The target is a Staygreen protein domain-containing protein from Staphylococcaceae, possibly a single domain of it: MGLDMYIYLEDKETKEVIEYSYYRKFNALQGYFVKQYELENCGKVQLTYEMINDIYLMLNEIRHNPEKAHLLMPTFPGPFFGSYKYDQIYHAYVHQAAGDFYHAKFLDYEKYNLYFSSDW

The starting binder is a nanobody, numbered sequentially like the target and not by an antibody scheme: QVQLQESGGGLVQAGGSLRLSCAASGRTDNTKIVAWFRQTPGKEREFVAAIYLRNGGTLYADSVKGRLTISRGNAKNTVSLQMNVLKPDDTAVYYCAAVSINDTSASVYWGQGTQVTVSS

Computed backbone of the complex, before any changes:
Amino acid sequence: MGLDMYIYLEDKETKEVIEYSYYRKFNALQGYFVKQYELENCGKVQLTYEMINDIYLMLNEIRHNPEKAHLLMPTFPGPFFGSYKYDQIYHAYVHQAAGDFYHAKFLDYEKYNLYFSSDW
Amino acid sequence: QVQLQESGGGLVQAGGSLRLSCAASGRTDNTKIVAWFRQTPGKEREFVAAIYLRNGGTLYADSVKGRLTISRGNAKNTVSLQMNVLKPDDTAVYYCAAVSINDTSASVYWGQGTQVTVSS
Repeated sequence: MGLDMYIYLEDKETKEVIEYSYYRKFNALQGYFVKQYELENCGKVQLTYEMINDIYLMLNEIRHNPEKAHLLMPTFPGPFFGSYKYDQIYHAYVHQAAGDFYHAKFLDYEKYNLYFSSDW
Repeated sequence: QVQLQESGGGLVQAGGSLRLSCAASGRTDNTKIVAWFRQTPGKEREFVAAIYLRNGGTLYADSVKGRLTISRGNAKNTVSLQMNVLKPDDTAVYYCAAVSINDTSASVYWGQGTQVTVSS
């Protein structure tokens, strides 16, 4: 039970789908997608380069300035969404997601679609 | 650079209302999120509410949900915090903050704060 979050690639030609990243109960990132991009339960949001770059820059700022976490990527309450503290686990996910979104900036968007989805 | 100016603070009796305003000037086209925080002496700044300017999504701290409302203000580049059914525990300096994201960085800008005092 709880929040599962996925980033996946779709090859535009073959329609093959590959999991790119997975997060469990990183509710801050979930909240950003719900509030900024209107993500619905079991829905998906197609990621553009601008969205990926914006998210990377916010995560990277938190990584270097952890005291800004609750301003840049606030925790987001929901059923079984995990901890709402800006603790060691929160910052571990920030570090992981910053890397994932950084590398996503260099994907071949002529060949692939990239999506964020979650369920709970 | 973004400059923020809060207004609307003051003294009010418990159960009363105040409307705070945050006016932004400078390079406001990159601002993605505007938030309100509050601080009592000896404590860290506490999140109150945020508005995501792209689609108008809002987020509230549990302690203020149902009593405080963040919205776009009537004037251009203005965000408001309507504060109803005020309690002595709401006494604090209220700060407006803005998250701006350009091509290379995410930045946080703060206003100077406005005092809200709720008498019993």

All structures here are computed, and every statement about binding is a prediction drawn from a modelled interface, not a measurement.

The first variant puts threonine in place of the binder's Tyr52, in CDR2. Its affinity for the target is estimated to be far lower than that of the starting design. The tyrosine ring lies against Tyr32, Lys35 and Gln36 on a target helix, and with threonine the complex has no reliable placement. A short, branched side chain probably cannot cover the same surface.

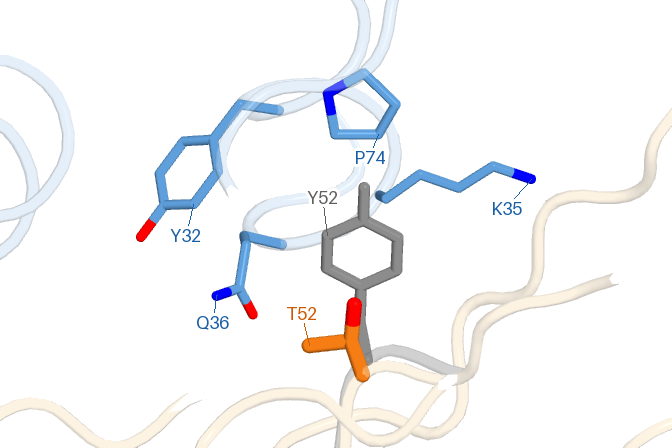
Threonine in place of Tyr52 near target Tyr32, Lys35, Gln36 and Pro74, with the old side chain gray, the new one orange and the target's residues blue. In every panel, a dashed line is a polar contact in that particular model; the text follows the consensus of the predictions, so the two can differ.

Next come asparagine in place of Tyr52, isoleucine in place of Thr58 and proline in place of Ile101. With these replacements, the complex is predicted to form far less readily. Before the change, the backbone of Thr58 hydrogen-bonds to target Lys35, and Ile101, in CDR3, rests on target Asp54, Leu57 and Met58. Afterward the binder's position is uncertain. Losing the ring at 52 could be enough, although proline may also distort CDR3.

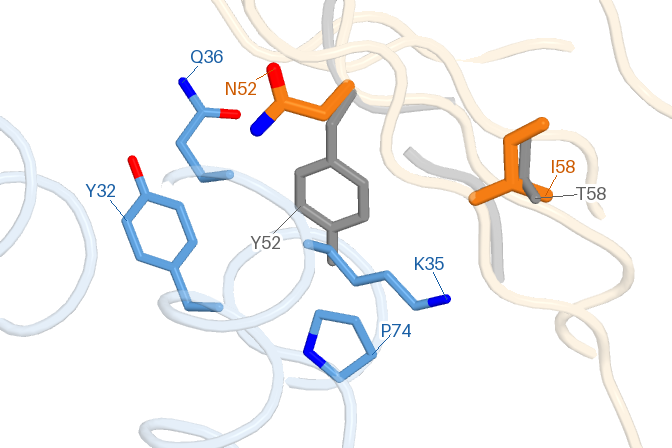
Asparagine 52 and isoleucine 58, laid onto the earlier pose, near target Tyr32, Lys35, Gln36 and Pro74.

Valine in place of Ala106, in CDR3, seems to enhance predicted affinity. Alanine already touches target Leu57 and Met58; valine keeps both and also reaches Leu72, which the binder's Val108 stops touching. The two extra methyl groups plausibly fill out a nonpolar patch and shield more of it from water. This variant becomes the best design so far, and Val106 is carried forward.

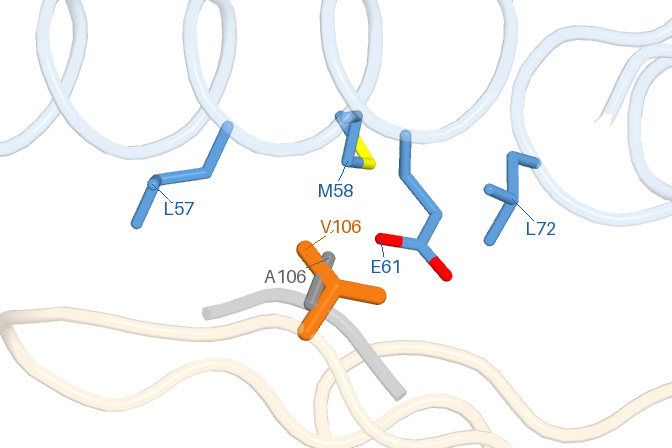
Valine in place of Ala106, with target Leu57, Met58, Glu61 and Leu72.

Bearing phenylalanine in place of Tyr52, the binder is expected to bind less strongly than the best design so far. Only a hydroxyl group is removed, yet the fit against target Tyr32, Lys35 and Gln36 gives way to an uncertain pose. The decline is smaller than with threonine, which suggests that the ring does part of the work. The hydroxyl appears to matter too, though no hydrogen bond is identified to explain why.

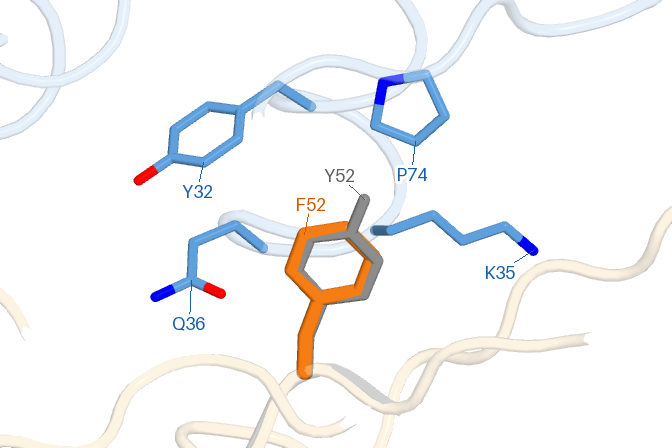
Phenylalanine in place of Tyr52, with target Tyr32, Lys35, Gln36 and Pro74.

Another variant combines aspartate in place of the binder's Lys32, arginine in place of Ile101 and proline in place of Val108. Together they sharply reduce predicted affinity. Lys32, in CDR1, forms salt bridges with target Glu50 and Asp54, while Ile101 contacts Asp54 and Met58, and Val108 contacts Leu71. The variant has no dependable pose. Aspartate would face two like charges, arginine brings charge to a largely nonpolar spot, and proline constrains the backbone, so any of the three could be responsible.

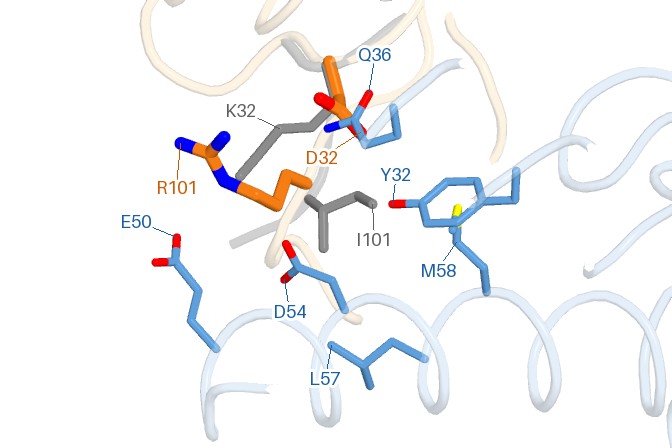
Arginine 101 and aspartate 32, laid onto the earlier pose, near target Tyr32, Gln36, Glu50, Asp54, Leu57 and Met58.

With valine in place of Thr104, in CDR3, the binder's predicted grip neither tightens nor loosens appreciably. Both side chains only graze target Leu57. They are nearly the same shape, and exchanging a hydroxyl for a methyl probably matters little where so little surface is buried. Thr104 stays.

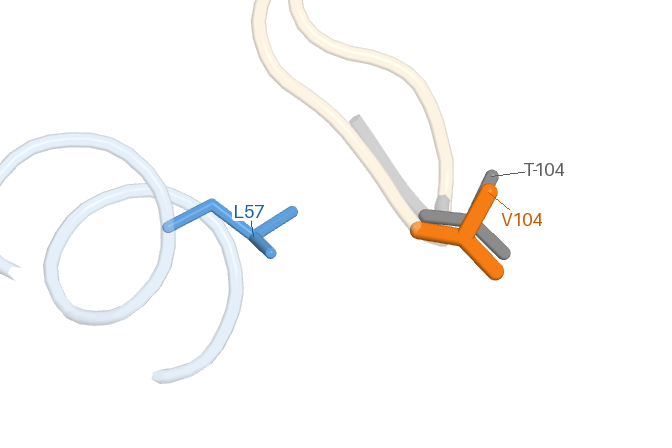
Valine in place of Thr104, beside target Leu57.

Now take tyrosine in place of Lys32, aspartate in place of Tyr52 and isoleucine in place of Thr104. This variant's affinity is estimated to be far below that of the best design so far. It gives up both the charge that pairs with target Glu50 and Asp54 and the ring that lies on the helix around target Lys35, and no convincing complex emerges. Those losses are likelier causes than the change at the peripheral position 104, but they are not tested apart here.

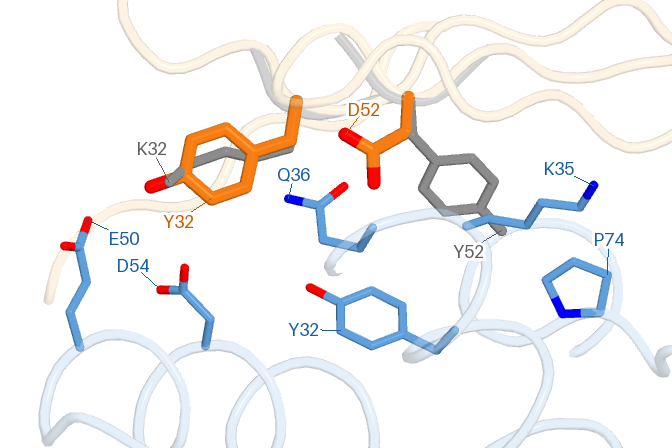
Aspartate 52 and tyrosine 32, laid onto the earlier pose, near target Tyr32, Lys35, Gln36, Glu50, Asp54 and Pro74.

If the binder takes aspartate in place of Gly57, in CDR2, the complex is predicted to form less readily. Glycine makes only glancing contact with target Lys35. One might expect aspartate to pair with that lysine, but the modelled pose becomes unreliable. The loop may need the close approach or the backbone angles that glycine allows.

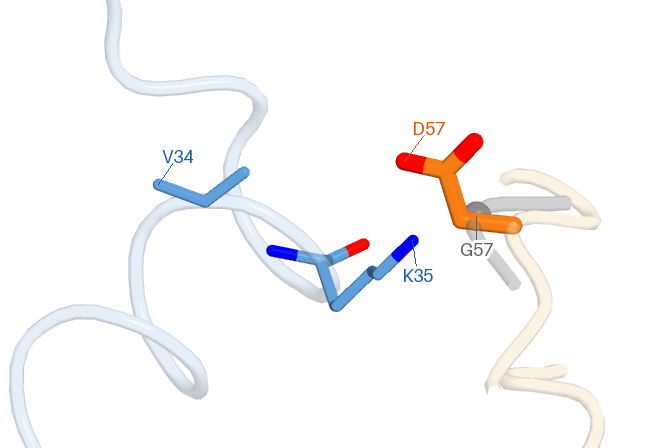
Aspartate in place of Gly57, with target Val34 and Lys35.

Leucine in place of Tyr52 seems to diminish predicted affinity greatly. The packing on target Tyr32, Lys35 and Gln36 is replaced by no trustworthy arrangement. Leucine is sizeable and hydrophobic, so those properties alone appear insufficient. It lacks both the flat face and the polar tip of tyrosine.

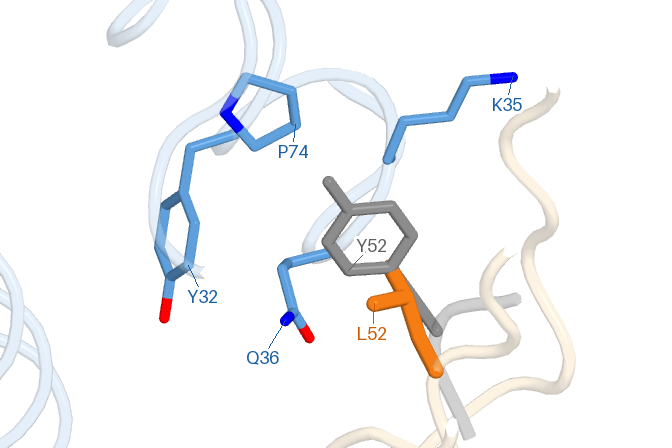
Leucine in place of Tyr52, with target Tyr32, Lys35, Gln36 and Pro74.

Bearing leucine in place of Asn55, isoleucine in place of Thr58 and glycine in place of Asp103, the binder is expected to bind about as strongly as the best design so far. Asn55, in CDR2, hydrogen-bonds to target Glu38 and to the backbone of Lys35 and Gln36; leucine trades these bonds for packing against Gln36, Tyr37 and Glu38. Binder positions 58 and 103 keep their hydrogen bonds to target Lys35 and Asn53, respectively, because these come from the binder's main chain. The asparagine's bonds thus look dispensable, although gains and losses could be cancelling. None of the three replacements is kept.

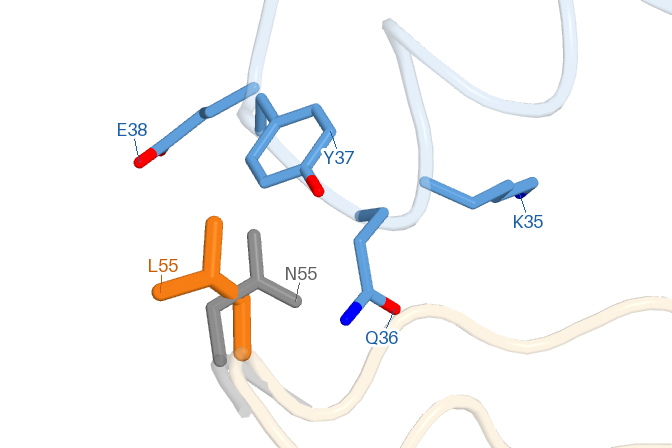
Leucine in place of Asn55, with target Lys35, Gln36, Tyr37 and Glu38.

Isoleucine in place of Tyr52 strongly reduces predicted affinity. Where tyrosine spans target Tyr32, Lys35 and Gln36, isoleucine leaves the binder without a well-defined placement. Like threonine, it branches close to the backbone, but unbranched attachment does not rescue leucine, so the missing ring and hydroxyl are the better common explanation.

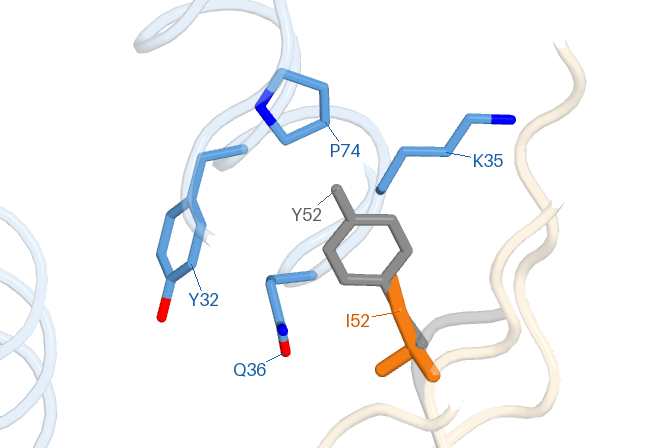
Isoleucine in place of Tyr52, with target Tyr32, Lys35, Gln36 and Pro74.

With tyrosine in place of the binder's Arg54, in CDR2, the predicted grip loosens. Arginine lies along target Gln36 and Tyr37, whereas the tyrosine variant cannot be positioned with confidence. A long, flexible side chain may follow this surface better than a rigid ring. Its positive charge could also help, though it has no identified salt bridge.

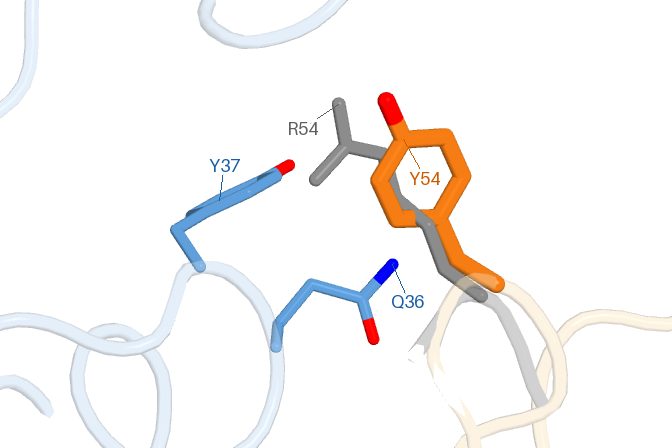
Tyrosine in place of Arg54, with target Gln36 and Tyr37.

The next variant has tryptophan in place of Leu53, valine in place of Ile101 and isoleucine in place of Val108. Its affinity is estimated to be higher than that of the best design so far. In CDR2, Leu53 has no consistent contact with the target, and tryptophan just brushes Gln36. In CDR3, Val101 keeps target Asp54 and Met58 and picks up Leu57, while the longer Ile108 keeps Leu71 and adds Lys68. Elsewhere, the backbone of the binder's Arg54 gains a hydrogen bond to target Gln36, and the binder's Leu59 loses touch with target Phe76.

Shortening one nonpolar side chain and lengthening another may seat CDR3 more snugly, but no single replacement can be given the credit. All three are carried forward in the new best design so far.

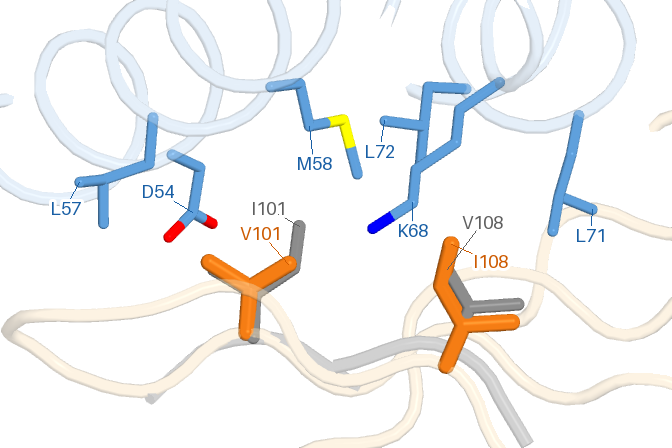
Valine in place of Ile101 and isoleucine in place of Val108, with target Asp54, Leu57, Met58, Lys68, Leu71 and Leu72.

If the binder receives phenylalanine in place of Asn55, valine in place of Gly57 and tyrosine in place of Asp103, the complex is predicted to form far less readily. Locally, little looks amiss. Phe55 lies on target Gln36 and Glu38, as Asn55 does in the best design so far; Val57 makes fuller contact with Lys35 than glycine; and Tyr103 keeps the main-chain bond to Asn53.

The losses appear elsewhere: binder Lys32 gives up its salt bridge to target Glu50, Tyr52 leaves target Tyr32, and Arg54 loses its backbone bond to target Gln36. The added bulk may shift the binder out of its seat, which would fit the earlier result with aspartate at 57, though the three effects cannot be separated.

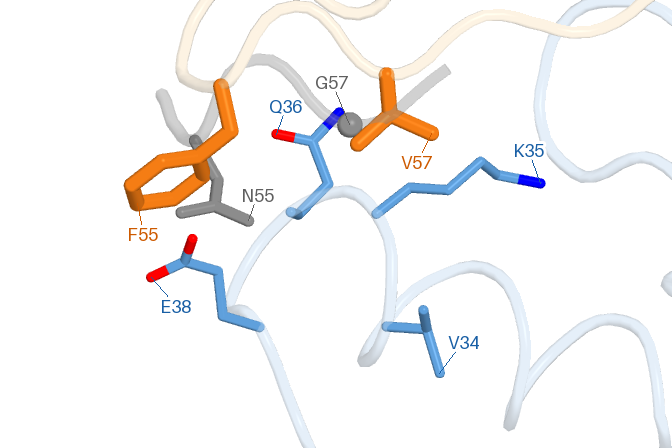
Phenylalanine in place of Asn55 and valine in place of Gly57, with target Val34, Lys35, Gln36 and Glu38.

Arginine in place of Asp103, in CDR3, seems to diminish predicted affinity. The main-chain hydrogen bond to target Asn53 survives, but the one from the binder's Arg54 to target Gln36 disappears. The local contacts do not explain this distant change. Since glycine at 103 appears in a neutral variant and tyrosine in a much weaker one, bulk may be more of a problem than losing the negative charge.

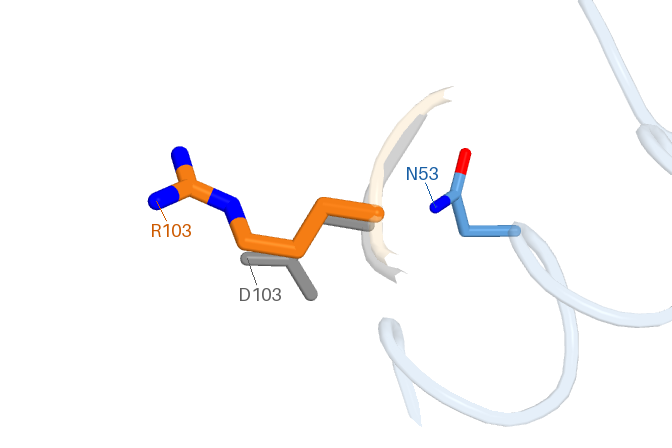
Arginine in place of Asp103, beside target Asn53.

Bearing alanine in place of Ser105, also in CDR3, the binder is expected to bind with essentially unchanged strength. Either residue merely skims target Leu57. Like its neighbour at 104, this position seems to sit at the rim of the interface, where a hydroxyl contributes little. Ser105 stays.

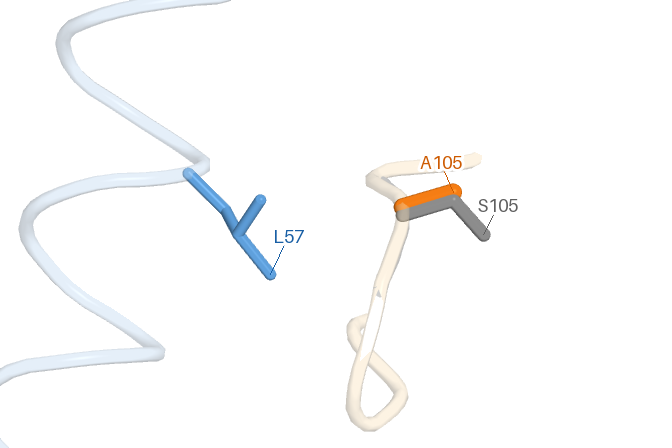
Alanine in place of Ser105, beside target Leu57.

Glycine in place of Asn55 greatly enhances predicted affinity. The asparagine's packing on target Gln36 and Glu38 gives way to a direct backbone-to-backbone hydrogen bond between Gly55 and Gln36. The binder's Gly57 gains a bond of the same kind with target Lys35, and the backbone of Trp53 now bonds to target Gln36. Glycine has no side chain and can adopt angles that other residues resist, so it probably lets CDR2 settle closer to the end of the target helix. Leucine and phenylalanine, tried here in combinations, offer packing but not that freedom. Gly55 is kept.

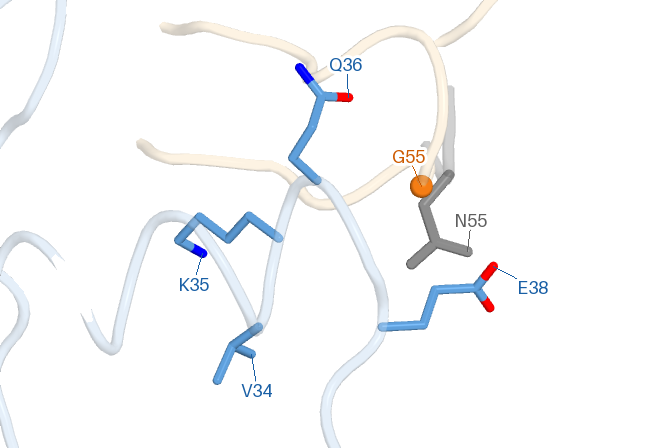
Glycine in place of Asn55, with target Val34, Lys35, Gln36 and Glu38.

This last variant is the best design overall. It differs from the start by Trp53, Gly55, Val101, Val106 and Ile108, its interface is modelled with confidence, and its predicted binding is far stronger.

Its sequence is: QVQLQESGGGLVQAGGSLRLSCAASGRTDNTKIVAWFRQTPGKEREFVAAIYWRGGGTLYADSVKGRLTISRGNAKNTVSLQMNVLKPDDTAVYYCAAVSVNDTSVSIYWGQGTQVTVSS

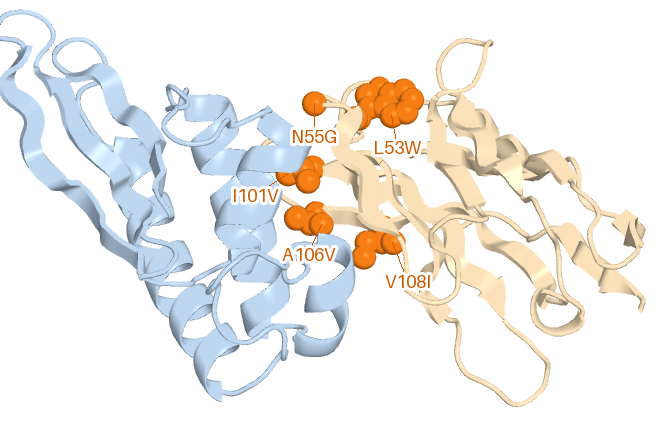
The whole final complex, with the target pale blue, the binder pale orange and the side chains that differ from the start as orange spheres.

The predictions favor a binder that serves two parts of this target differently. Around target Lys35 and Gln36, they favor close main-chain contact, with hydrogen bonds from the backbones of binder residues 53, 54, 55, 57 and 58, and glycine at 55 and 57. Tyrosine at 52 is preferred to every alternative tried, including phenylalanine, and arginine at 54 is preferred to tyrosine.

On the nonpolar surface formed by target Leu57, Met58, Leu71 and Leu72, the predictions favor medium-sized aliphatic side chains: Val101, Val106 and Ile108. The binder's Val99 and framework Phe37 also pack there, though neither is varied. Binder Lys32 retains a salt bridge to target Asp54 and looks worth keeping, although it is replaced only alongside other residues.

The modelled results argue against removing Tyr52, adding bulk at 55 and 57 together, or placing aspartate at 57 or arginine at 103. Proline or added charge at the CDR3 packing positions is also suspect, on evidence from combinations only. Conservative replacements at 104 and 105 are predicted to make little difference.